Interviewer: The target is an acyltransferase from Corynebacterium, with this sequence: MSHFVEVKQLKDMSALELHEVYKLRVGIFVNEQNTAYEEVDEIDALETTRHILIWNSPEKKEILGNIRVYEDEVEGKDVMRLGRVCVTEAERGTGLSKEMMQYTINWADETYPDKDLVLDARTPLVGWYEKFGFRQIAPEYPFADITLTPMMKLH

The starting minibinder is: MRRLRRAFKRFLARVFFRFFADDDDGDEDDYERFERAIESSDDGSIRVPLSLFANRERYRRFVRRLRAFFARYGREDRRQFLRLLRRFLRR

Folding the sequences together gives this model.
């Protein structure tokens, strides 16, 4: 079953779209993963932030997945940073996460052709990100009761 | 705005129909759902099938055609087109 993707700034979401996005992210990162950090933060609202949203239908009745992308800087170089990568539990093992990540890479490569992609992976997921060409660029470090591994995909 | 929006929707339908016609593995349900999304969109948002554009070459081809469409519509329609693009691309 195919799904639909769109890219939006926070300010362009309807109240119901925003509800779906935060319900998904809080359900995954707070309720399931019990991560002790600020899930809803100011980055969501930055002018450079784009939310890659996966919907179950063109009418956007149910959100299935999301990635947040924004402009950042690593050691003086402009990059695009990915975060909040998740899909619903029902879509795990269906290939949705792979398609969502590949779309995001395609979008970023075309939209920001001069910028590398970065993310801080939960360390158990490093192998998954490596499949898309991300490589570790710094030692893993503890953060909010989890361990993160900084990774970069060269453009 | 209404004229550019209709022209853009026709462009999208033509481009996506060609993709489905050229893709032997295309899902006919995705095509019908995409057509409904184009016709029902009232906010200028463009929703596209994820599985079609998770393919890098297909995505790049679409972007090239999209940019050519923008160039055709000139400066005076450009502002409205850029507003549509911001929801699909960075701009």
């Amino acid at each position: 079953m195919s799904h639909f993707v769109e890219v939006k700034q926070l300010k362009d979401m309807s109240a119901l779209e925003l509800h779906e996005v935060y319900k998904l992210r809080v359900g995954i990162f707070v309720n399931e993963q019990n991560t002790a950090y600020e899930e809803v933060d100011e980055i969501d609202a930055l002018e450079t932030t784009r939310h890659i949203l996966i919907w179950n239908s063109p009418e956007k009745k149910e959100i299935l997945g999301n990635i947040r992308v924004y402009e950042d800087e690593v050691e003086g170089k402009d990059v695009m940073r990915l975060g909040r990568v998740c899909v619903t539990e029902a879509e795990r093992g269906t290939g949705l996460s792979k398609e969502m990540m590949q779309y995001t890479i395609n979008w970023a490569d075309e939209t920001y052709p001069d910028k590398d992609l970065v993310l801080d992976a939960r360390t158990p997921l490093v192998g998954w990100y490596e499949k898309f060409g991300f490589r570790q660029i710094a030692p893993e470090y503890p953060f909010a009761d989890i361990t993160l591994t900084p990774m970069m995909k060269l453009h | 705005m209404r004229r550019l929006r209709r022209a853009f929707k026709r462009f999208l339908a033509r481009v996506f129909f060609r993709f489905f016609a050229d893709d032997d593995d295309g899902d006919e349900d995705d095509y019908e759902r995409f057509e409904r999304a184009i016709e029902s969109s009232d906010d200028g948002s463009i929703r596209v099938p994820l599985s079609l554009f998770a393919n890098r070459e297909r995505y790049r081809r679409f972007v090239r055609r999209l940019r050519a469409f923008f160039a055709r519509y000139g400066r005076e329609d450009r502002r409205q087109f850029l507003r549509l693009l911001r929801r699909f691309l960075r701009r």

Designer: The structures, and every shift in binding discussed here, are computed predictions that no measurement has confirmed.

Interviewer: The first variant changes the binder's D to L at position 30, A to G at position 54 and Y to F at position 59. What do the old residues touch?

Designer: D30, in helix 2, hydrogen-bonds to target S2's backbone. A54, in helix 3, rests on target E99, and Y59, in helix 4, lies against target Y103, N106, W107 and E110. The variant is predicted to bind far worse. It has no reliable pose, so no single change can be blamed.

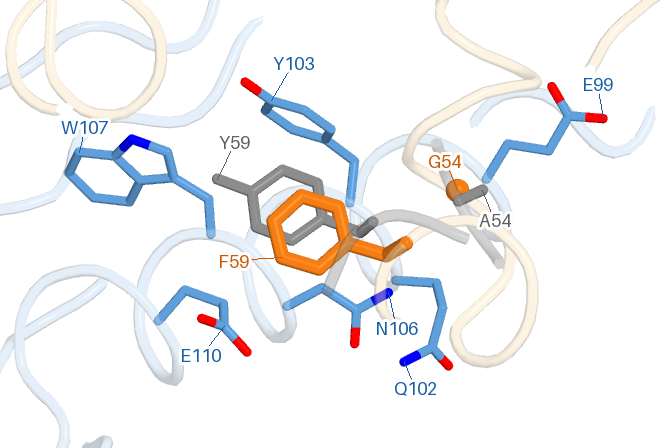
Y to F at position 59 and A to G at position 54 near target E99, Y103 and W107, with old side chains gray, new ones orange and target residues blue. Only one of the repeated predictions is pictured each time, with dashes for its possible hydrogen bonds; some don't hold up in repeat predictions, and the text doesn't count them.

Interviewer: What about L to M at position 50, A to L at position 54, Y to F at position 59 and L to M at position 89?

Designer: Helix 3's L50 nestles among target V5, I54, E99, M100 and Y103, while helix 5's L89 grazes target W107 and T111. A54 and Y59 sit as before. Predicted binding is much weaker, with no dependable placement. Reshaping both helix 3 side chains may spoil their fit.

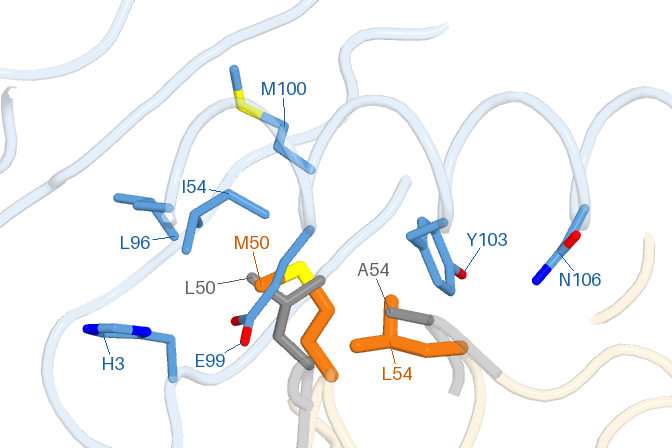
L to M at position 50 and A to L at position 54, near target I54, E99 and Y103.

Interviewer: And P to N at position 49 with R to M at position 67?

Designer: Loop residue P49 leans on target F4, and R67, in helix 4, brushes target E110. This pair is predicted to bind far worse, and its pose is uncertain. Proline's rigidity may help shape the loop.

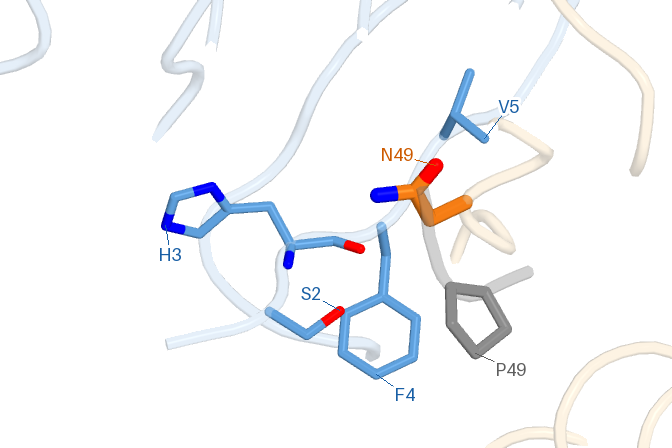
P to N at position 49, overlaid on the earlier pose beside target H3, F4 and V5.

Interviewer: How about V to M at position 48 and R to M at position 91?

Designer: Both are loop residues. V48 pairs backbone to backbone with target V5, and R91 has no lasting contact. Predicted binding is stronger, making this the current lead. M48 keeps the pairing, M91 skims target E110 and T111, and binder L50 loses target M100. These contacts don't explain the gain.

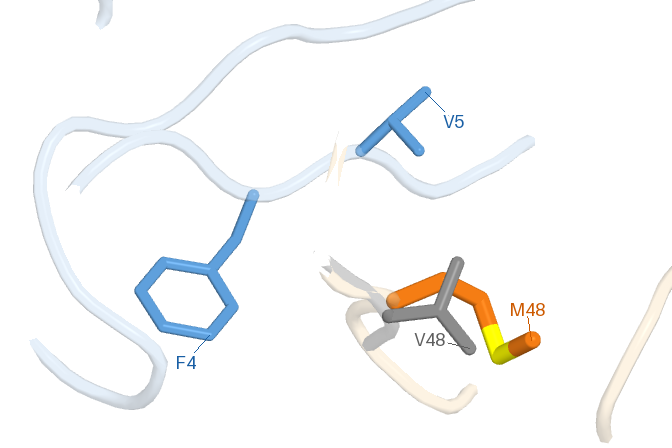
V to M at position 48, beside target F4 and V5.

Interviewer: Next come G to Y at position 26, D to I at position 30 and R to G at position 90.

Designer: In the current lead, loop residue G26 has no stable contact and D30 touches target M1. R90, in the tail, meets target V7, forms a salt bridge with D12 and bonds through its backbone to W107. The variant is predicted to bind better, so all three changes carry forward. I30 rests on target S2, G90's backbone bonds to target R50, and Y26 finds no steady partner. The salt bridge seems dispensable, though the cause of the gain is unclear.

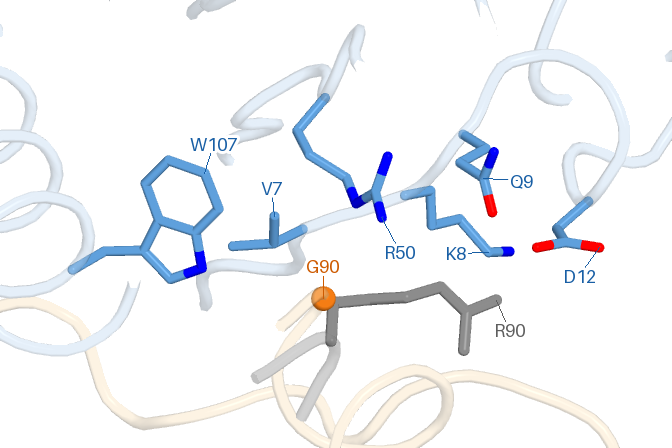
R to G at position 90, near target V7, D12, R50 and W107.

Interviewer: What of R to K at position 36, F to W at position 53, A to G at position 54 and R to V at position 87?

Designer: Helix 2's R36 forms a salt bridge with target E59. Helix 3's F53 lies on target Y103, beside A54 on target E99. Helix 5's R87 has no regular partner. Here predicted binding falls sharply. W53 keeps its contacts and V87 gains none, but K36 loses the bridge. G54 loses both E99 and a backbone hydrogen bond to target N106, perhaps because glycine loosens the helix.

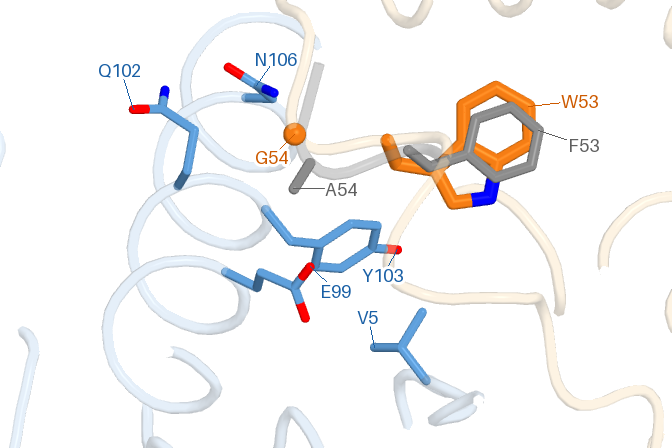
F to W at position 53 and A to G at position 54, near target E99, Y103 and N106.

Interviewer: Take A to L at position 37, N to V at position 55 and L to I at position 89.

Designer: A37, in helix 2, touches target P58. Loop residue N55 grazes target N106, and L89's backbone bonds to target W107. The combination is predicted to bind much worse, without a trustworthy pose. Leucine might crowd P58, but that is a guess.

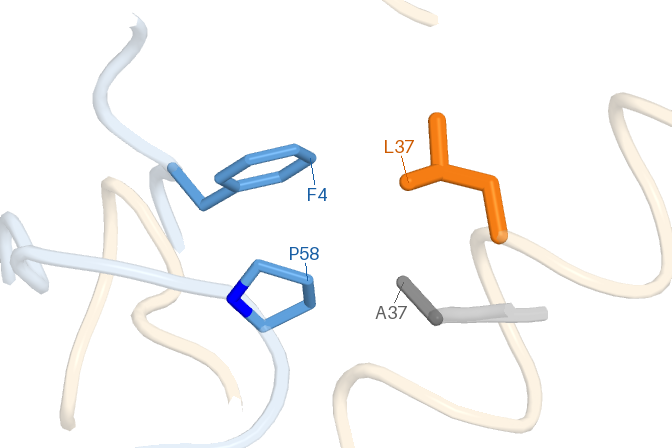
A to L at position 37, overlaid on the earlier pose near target F4 and P58.

Interviewer: And F to L at position 34, R to H at position 47 and L to N at position 50?

Designer: Helix 2's F34 sits against target F4. Loop residue R47 spans target F4, W55 and P58, with salt bridges to E6 and E17. L50 fills the patch around target V5 and I54. Predicted binding is far weaker, and no convincing pose emerges. Polar asparagine probably suits that largely greasy patch poorly.

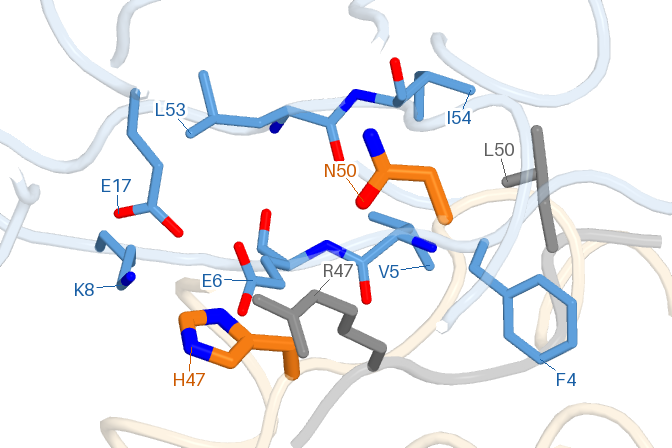
L to N at position 50 and R to H at position 47, overlaid on the earlier pose near target V5, E6 and I54.

Interviewer: What happens with A to E at position 54 and L to Y at position 89?

Designer: A54 rests on target E99, and L89's backbone bonds to target W107. This variant is predicted to bind far worse. Y89 keeps its bond and adds backbone pairing with target V7, but E54 loses the N106 bond and brings a negative charge close to E99. Repulsion is a likely contributor.

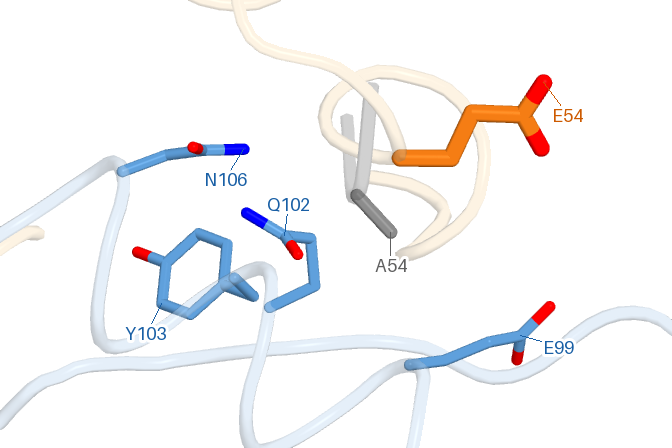
A to E at position 54, near target E99, Q102, Y103 and N106.

Interviewer: What about Y to F at position 59 alone?

Designer: Y59 lies against target Y103, N106, W107 and E110. With phenylalanine the design is predicted to bind better and becomes the current lead. F59 touches the same residues, so the hydroxyl seems unnecessary, and may be costly to bury. The earlier losses involving this change probably came from its companions, although the background differed too.

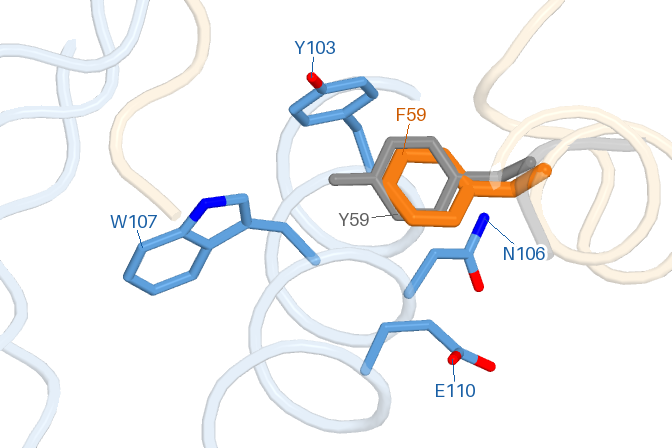
Y to F at position 59, against target Y103, N106, W107 and E110.

Interviewer: Consider R to K at position 33, F to W at position 34, L to E at position 50 and M to N at position 91.

Designer: Helix 2's R33 forms a salt bridge with target E59, and F34 touches target F4 and P58. L50 occupies its usual patch, while M91 skims target W107, E110 and T111. Predicted binding weakens greatly, leaving no credible pose. E50 is the natural suspect, since it would put a charge among nonpolar side chains and near target E99.

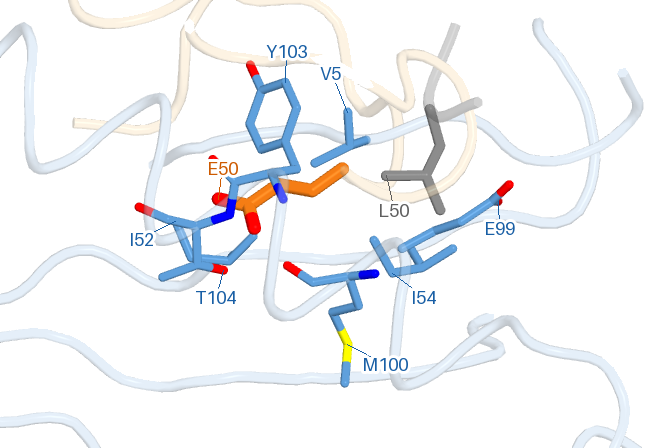
L to E at position 50, overlaid on the earlier pose near target V5, I54, E99 and Y103.

Interviewer: How about S to T at position 45, R to V at position 47 and A to G at position 54?

Designer: Loop residue S45 hydrogen-bonds to target E6 and touches K8. R47 forms a salt bridge with target E6 but sits near the like-charged K61. A54 still meets target E99 and N106. The result is predicted to bind worse. T45 touches E6 without bonding, V47 contacts target F4, E6, P58 and K60, and G54 again loses its hold. Any of those lost interactions could matter.

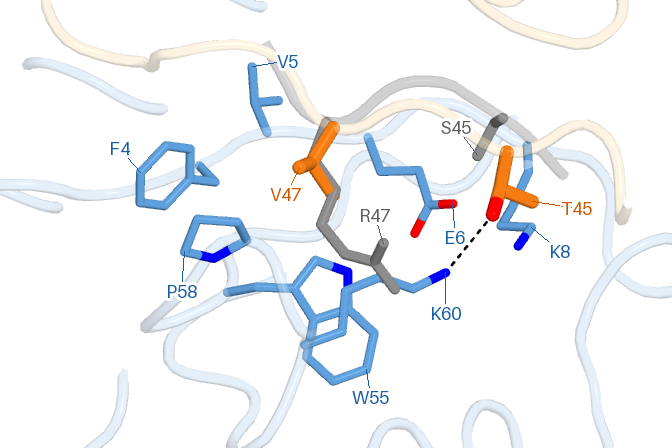
R to V at position 47 and S to T at position 45, near target F4, E6, K8 and K60.

Interviewer: And F to M at position 34, S to A at position 51 and R to M at position 87?

Designer: F34 contacts target F4 and P58, helix 3's S51 brushes target M1 and E99, and R87 now forms a salt bridge with target D12. Predicted binding is weaker. M34 keeps only F4, A51 grazes E99, and M87 loses the bridge. Giving up the ring or the charge pair could account for it.

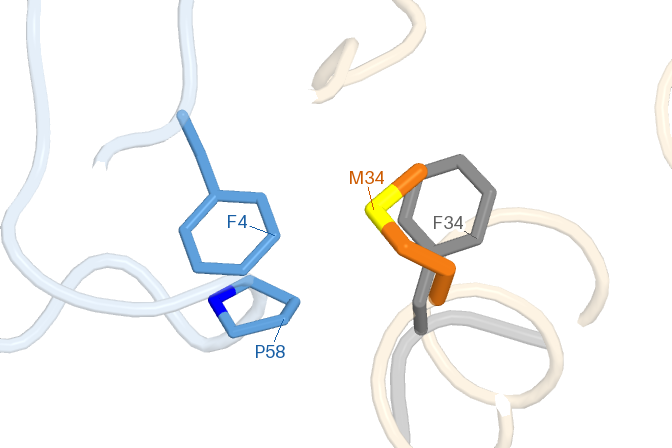
F to M at position 34, beside target F4 and P58.

Interviewer: What of D to K at position 23, S to F at position 51 and F to Y at position 53?

Designer: Loop residue D23 and S51 both lightly touch target M1, and F53 lies on target Y103. This set is predicted to bind much worse, with no settled pose. A large ring at position 51 may not fit, but nothing isolates it.

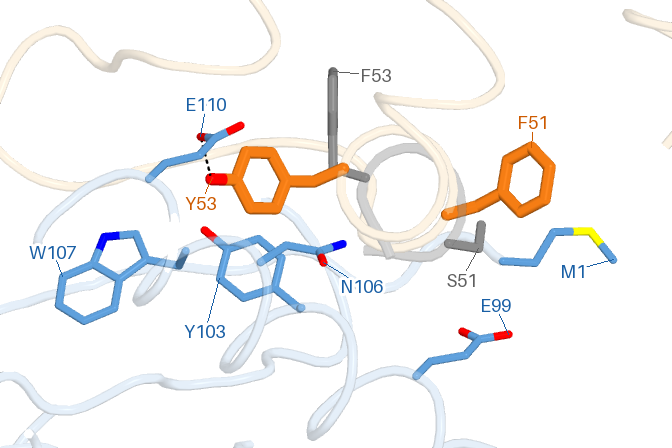
F to Y at position 53 and S to F at position 51, near target M1, E99 and Y103.

Interviewer: Then there are F to L at position 20, F to W at position 34, R to V at position 47 and F to M at position 53.

Designer: Helix 1's F20 has no lasting contact. F34 meets target F4 and P58, R47 meets target E6, W55 and P58, and F53 meets target Y103. Predicted binding is far stronger, and this becomes the current lead. L20 stays uninvolved, W34 keeps both partners, V47 touches target F4, V5, E6 and K60, and M53 adds target V5. Binder F16 also reaches target F4. Fuller nonpolar packing around F4 and V5 plausibly helps, though no single change earns the credit. W34 and V47 both appeared in losing variants, so their company evidently matters.

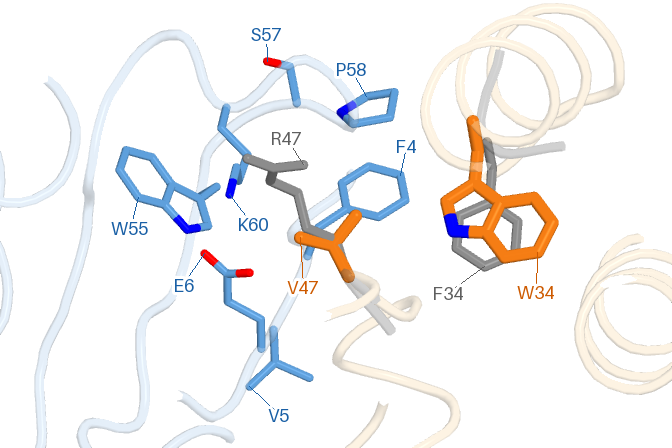
R to V at position 47 and F to W at position 34, near target F4, V5, E6 and P58.

Interviewer: Which design is best overall?

Designer: That last variant, which is predicted to bind far better than the start: MRRLRRAFKRFLARVFFRFLADDDDYDEDIYERWERAIESSDDGSIVMPLSLMANRERFRRFVRRLRAFFARYGREDRRQFLRLLRRFLGM

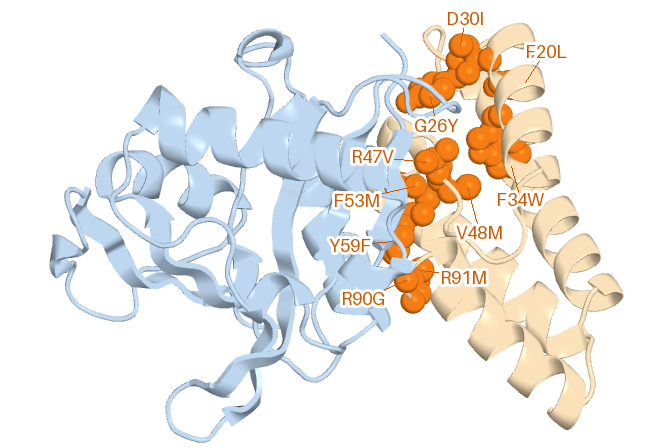
The final complex, with the target pale blue, the binder pale orange and side chains that differ from the start as orange spheres.

Interviewer: So what does this target want from a binder?

Designer: The predictions favor nonpolar cover for target F4, supplied by binder F16, Y26, I30, W34 and V47, along with backbone pairing from binder positions 48 and 50 to target V5 and H3. Against the target's helix, they favor leucine at binder position 50, flexible methionine at 53, small alanine at 54 and phenylalanine at 59. Around that core, binder S45 hydrogen-bonds to target E6, while binder R33 and R67 form salt bridges with target E59 and E110.

They disfavor polar or charged residues at binder position 50, and glycine, leucine or glutamate at 54. Every variant altering either position is predicted to bind worse, although each carries other changes too.